Substitutions in a minibinder against an XRE family transcriptional regulator

The site posed a mixed chemical problem. On this XRE family transcriptional regulator from Actinomycetota, a helical surface set arginines and glutamines beside small nonpolar side chains, while an extended C-terminal tail offered backbone hydrogen bonds. The 64-residue binder had to accommodate charge, nonpolar surface and bare backbone together. All structures and changes in binding described here came from computation, and none was measured.

Target sequence: MSGSLDTPLVGRSSAQGRSNRVRTTRTALGMTQAELADAVEVTRQTVVAVEAGNYAPSVYLALAIAHRLGRSVEELFGPAGAPSRPDSHPATEVRT

Starting binder sequence: PERYLLVLTRREDDGKWYVYVYLIIDYGPLMPKEAHFLFELRFDTEAEAAAAHRRVVDRLRAAQ

In the starting model, the binder's first strand ran along the target's tail, with binder L5, V7 and T9 making backbone hydrogen bonds to target V94, T92 and P90, respectively. The second and third strands faced target R44 to Y55, and the binder's helix lay against the tail. Each variant was built from the best design so far, called the reference, and compared with it. All substitutions were in the binder.

1. Note on E40S: predicted binding went down sharply. In the reference, E40 on the binder's third strand formed a salt bridge with target R44 and a hydrogen bond with target Q45. Serine is uncharged and much shorter, so it probably could not replace either interaction. The variant could not be placed reliably on the target, and the starting design remained the reference.

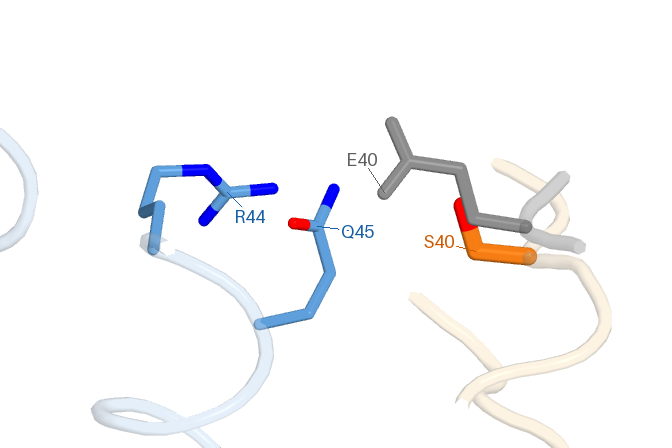
E40S beside target R44 and Q45, with the old side chain in gray, the new one in orange and target residues in blue. Dashes in these pictures mark polar contacts in a single prediction; the discussion ignores those that don't recur across predictions.

2. The variant carrying D13N had a predicted affinity far below that of the reference. D13, in the loop after the binder's first strand, had formed a salt bridge with target R26. Asparagine keeps nearly the same shape without the negative charge, which suggested that charge was what mattered beside this arginine. No dependable binding arrangement emerged, and the substitution was dropped.

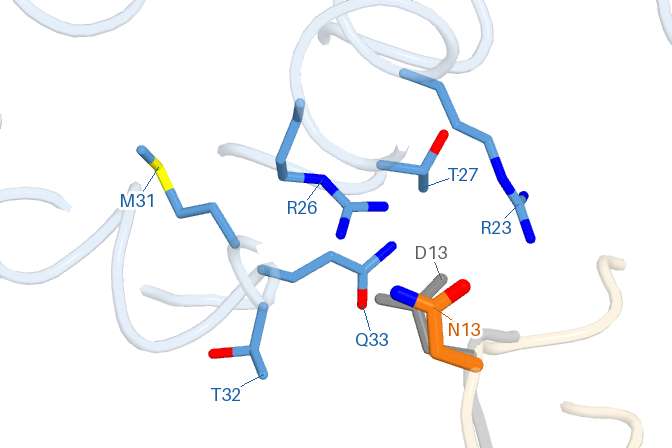
D13N laid onto the earlier design's pose, with target residues including R23, R26, T27 and Q33.

3. Bearing E40T, the binder was predicted to bind much less strongly. Threonine offers a hydroxyl and a methyl group, but like serine it lacks the length and charge with which glutamate had engaged target R44 and Q45. The model again gave no trustworthy pose. Both results pointed to a need for a carboxylate with enough reach, so E40 was kept.

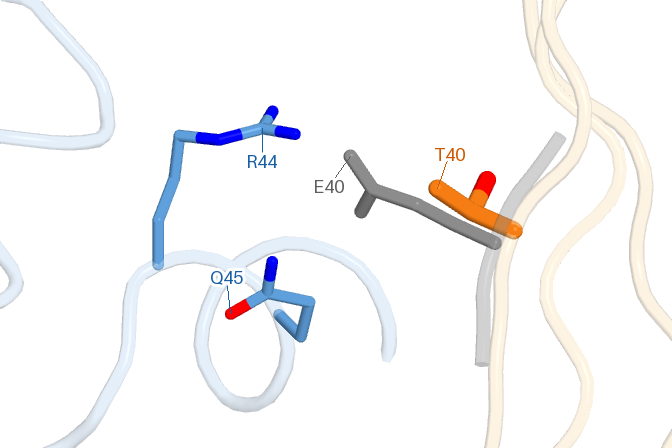
E40T beside target R44 and Q45.

4. Relative to the reference, T9Q was predicted to bind worse. T9, on the binder's first strand, had rested against target P90 and made a backbone hydrogen bond to it. Glutamine instead hydrogen-bonded to target Q33 and touched V48, and the whole binder shifted. Binder E2 and R3 found new partners in the tail, but the backbone bond between binder L5 and target V94 was lost. The longer side chain may have favored a poorer alignment along the tail, and it was not retained.

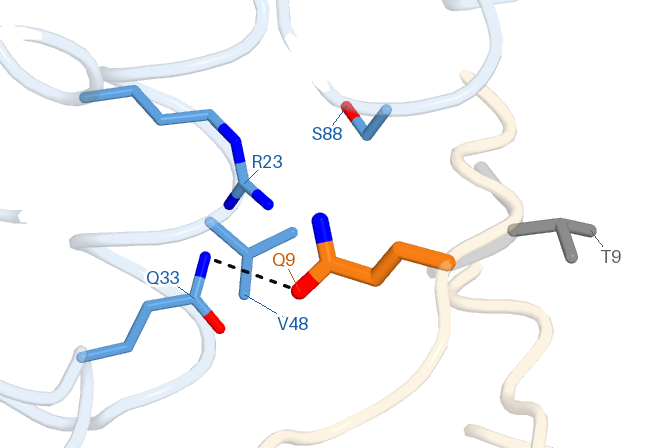
T9Q with the old binder laid onto the new pose, showing target R23, Q33, V48 and S88.

5. Status of F37N: predicted affinity was greatly diminished against the reference. F37, on the binder's third strand, had lain against target Q45. Although glutamine ends in a polar amide, its methylene groups and flat amide face can sit well against an aromatic ring. The smaller, polar asparagine probably gave up that cover. With no reliable pose to examine, this remained an inference, and F37 stayed.

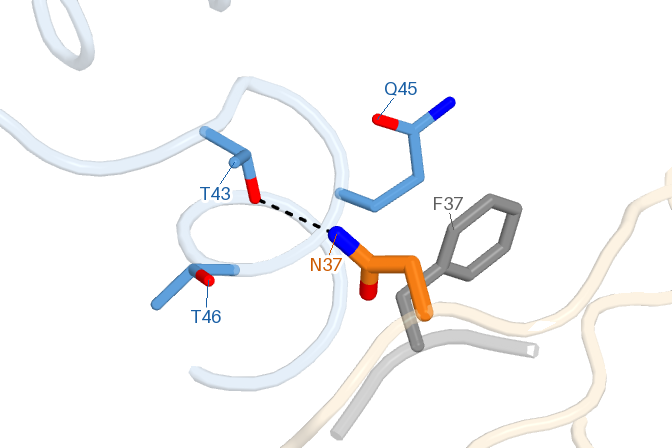
F37N near target T43, Q45 and T46.

6. As a result of T9S, predicted affinity for the target fell. Serine no longer touched target P90, and its backbone bonded to target H89 instead. Binder H53 also lost contact with target P90 and A91, while binder E46 gained a hydrogen bond to target H89. Serine lacks threonine's methyl group and the β-branching that favors a strand, and either might have mattered. The reference was unchanged.

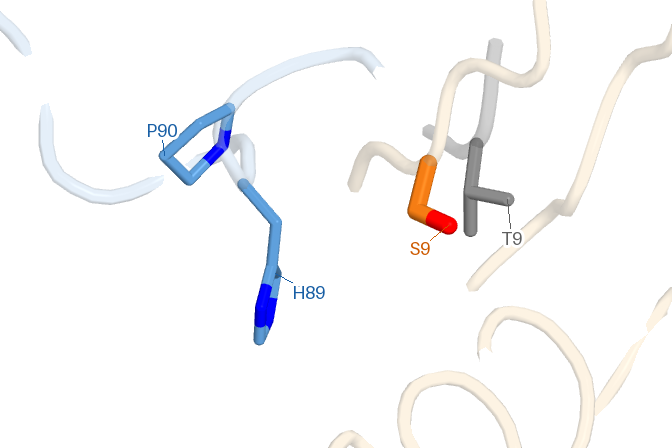
T9S beside target H89 and P90.

7. Note on T9N: predicted binding dropped steeply. Asparagine exchanged threonine's contacts with target P90 for hydrogen bonds to target Q33 and H89 and a contact with V48. As with glutamine, the binder shifted and its L5 lost the backbone bond to target V94. All three replacements lacked β-branching, consistent with threonine helping to hold the strand's shape, although the contacts did not explain why asparagine fared worst. T9 was kept.

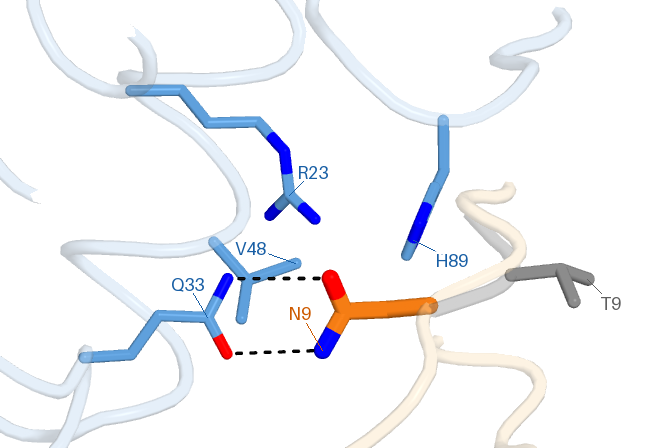
T9N with the old binder laid onto the new pose, showing target R23, Q33, V48 and H89.

8. With L6I on the binder, predicted affinity decreased relative to the reference. Leucine and isoleucine at this first-strand position both touched target N54. Farther along, binder T9 switched its backbone partner from target P90 to H89, and binder R11 gained a backbone bond to target D87. These changes offered no clear explanation for the loss. Branching nearer the backbone may simply have fitted less well, and leucine stayed.

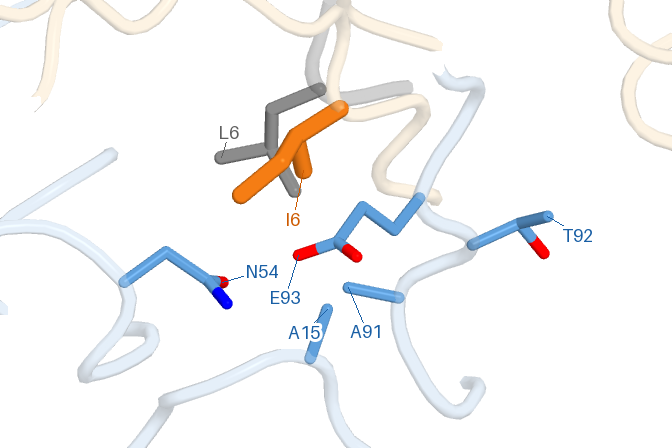
L6I among target residues including N54, A91, T92 and E93.

9. Bearing L60W, the binder was expected to hold the target less strongly. L60, in the binder's helix, had only grazed target V94, whereas tryptophan made fuller contact. Binder L5 also gained contact with target V94 but lost it with T96. The large ring may have crowded the end of the tail, though the contacts did not establish this. The substitution was set aside.

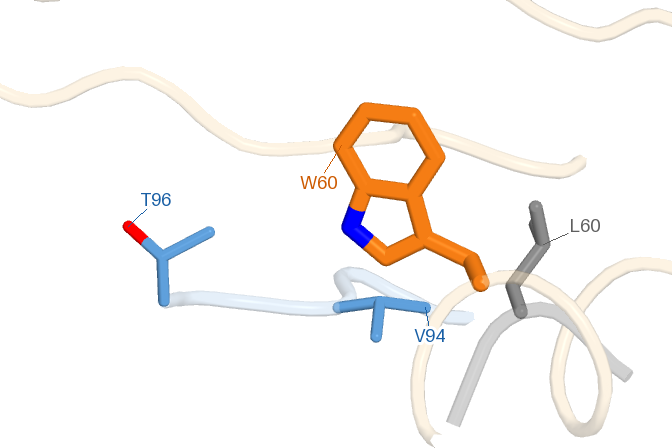
L60W beside target V94 and T96.

10. Relative to the reference, V7Q was predicted to bind far worse. V7 sat in the middle of the binder's first strand, its backbone hydrogen-bonded to target T92. Glutamine has the same backbone groups, so the damage presumably came from replacing a compact, nonpolar, strand-favoring side chain with a long polar one. The complex could not be modelled with confidence, and valine was kept.

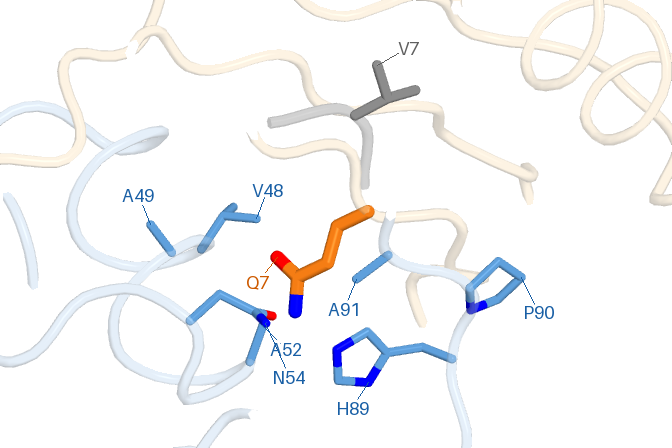
V7Q laid onto the earlier design's pose, with target residues including V48, A49, A52, N54, P90 and A91.

11. Status of A35I: predicted affinity improved over the reference. Alanine on the binder's third strand had touched target Y55, and isoleucine kept that partner while offering the ring more nonpolar surface, a plausible source of the gain. Binder L8 also reached target A49. Binder T9 moved from target P90 to H89, as it had with L6I, so that switch alone did not distinguish gains from losses. A35I became the reference.

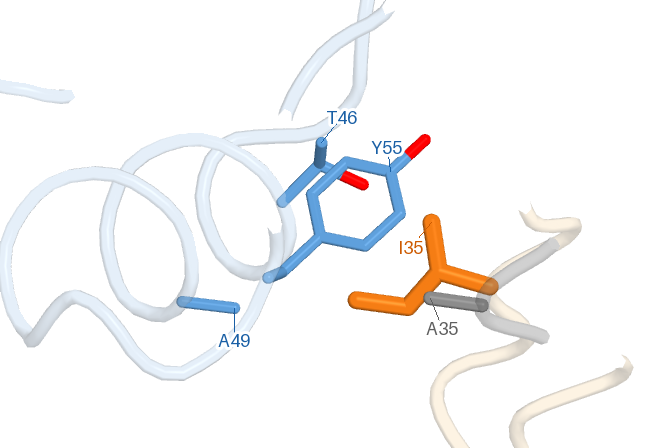
A35I near target T46, A49 and Y55.

12. As a result of I35L, predicted affinity rose further. Isoleucine had touched only target Y55, whereas leucine also reached target T46 and A49. The two side chains are equal in size, but leucine branches farther from the backbone, which apparently let it fill the space between the target's helix and the tyrosine more completely. This variant became the reference.

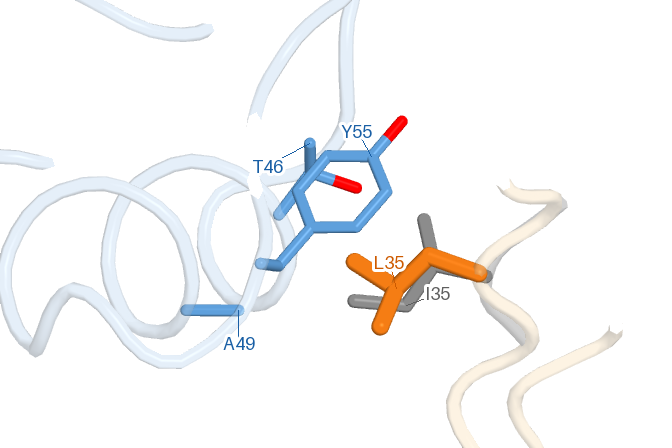
I35L near target T46, A49 and Y55.

13. Note on R10F: predicted binding went down markedly. R10, on the binder's first strand, had touched target A52 while lying near the like charge of target R23. Phenylalanine removed that apparent repulsion, kept A52 and added target V48, R85 and S88. Binder E12 gained a salt bridge to target R85, while binder K33 lost a backbone hydrogen bond to target Y55. The contacts did not account for so large a decline, though a rigid ring may have suited these charged surroundings poorly. R10 stayed.

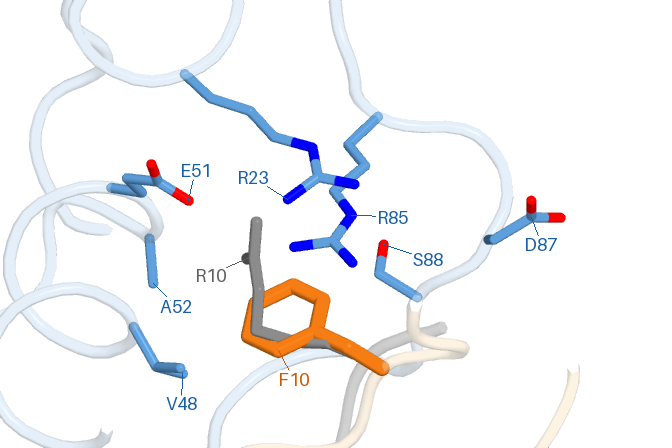
R10F among target residues including R23, V48, A52, R85 and S88.

14. The Y20F variant had lower predicted affinity than the reference. Y20, on the binder's second strand, had hydrogen-bonded to target R44 while lying against target Q45 and V48. Phenylalanine preserved both ring contacts but lost the hydrogen bond. Because only the hydroxyl had been removed, that bond was the likeliest explanation, and tyrosine was retained.

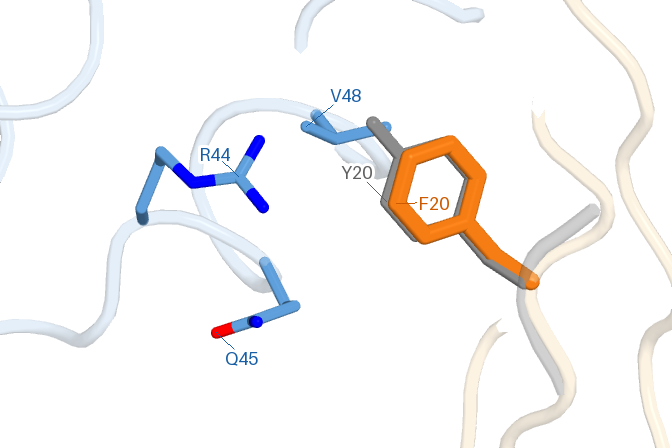
Y20F beside target R44, Q45 and V48.

15. Bearing Y4K, the binder was predicted to bind with about the same strength. Tyrosine near the start of the binder's first strand had rested against target E93. Lysine kept that contact and added a salt bridge to it. The charge pair may have merely offset the loss of the ring or the cost of shedding water. The reference was not replaced.

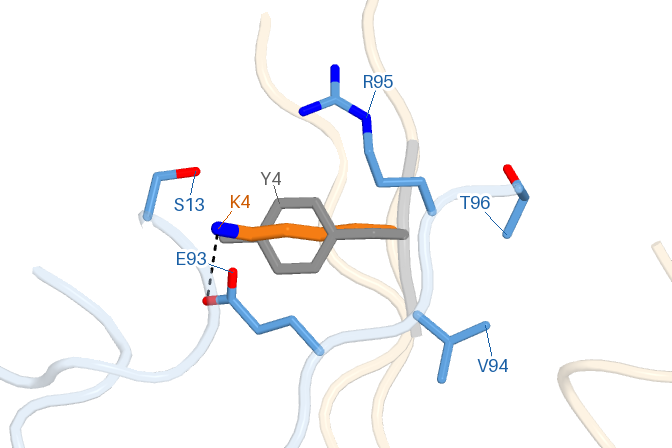
Y4K near target residues including E93, V94 and R95.

16. Relative to the reference, R11I was expected to bind about equally well. R11, at the end of the binder's first strand, had made backbone hydrogen bonds to target R23 and D87, plus a salt bridge to D87. Isoleucine lost the salt bridge but kept both hydrogen bonds and still touched D87, suggesting that the backbone mattered more here than the charge. R11 remained.

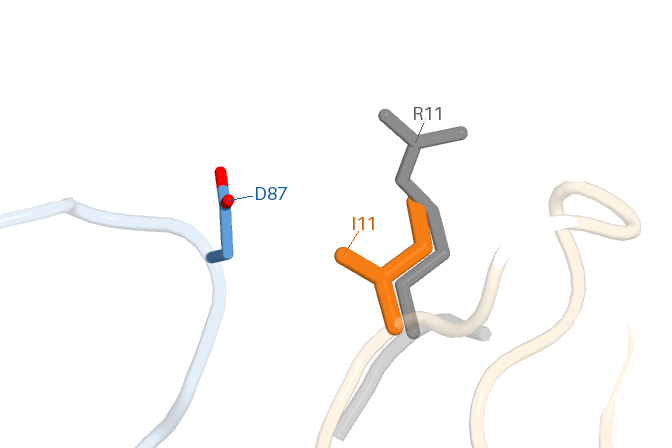
R11I beside target D87.

The best design overall was variant 12, which differed from the start only by A35L, reached through isoleucine. It was predicted to bind far better than the starting design, and its interface was modelled with confidence.

Final binder sequence: PERYLLVLTRREDDGKWYVYVYLIIDYGPLMPKELHFLFELRFDTEAEAAAAHRRVVDRLRAAQ

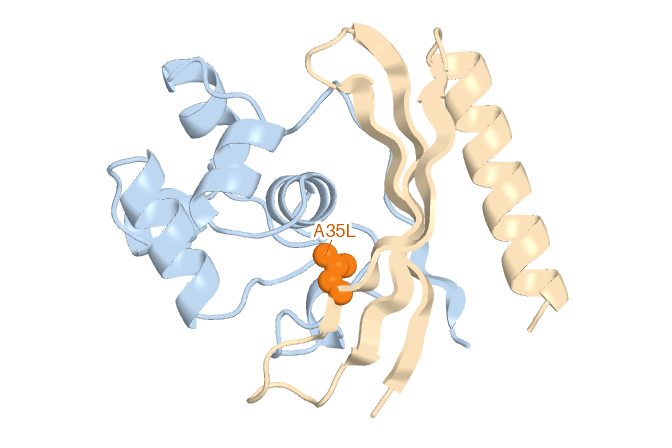
The final complex, with the target in pale blue, the binder in pale orange and the side chain that differs from the start as orange spheres.

For this target, the predictions favored a binder strand paired with the tail, with L6 and the β-branched V7 and T9 preserved. Against the helical surface, they favored carboxylates at binder positions 13 and 40, facing target R26 and R44, and a tyrosine at 20 whose hydroxyl reached target R44. They also favored an aromatic ring at 37 over target Q45, and leucine at 35 among target T46, A49 and Y55. Binder positions 4 and 11 each tolerated the one replacement tried.

The changes to avoid, by these predictions, were neutralizing either acid, introducing polar amides at 7, 9 or 37, trimming T9 to serine, and placing phenylalanine at 10 or tryptophan at 60. Extra contacts did not guarantee stronger predicted binding. The gains came from fitting a nonpolar side chain beside target Y55 while keeping the existing salt bridges and the pairing with the tail.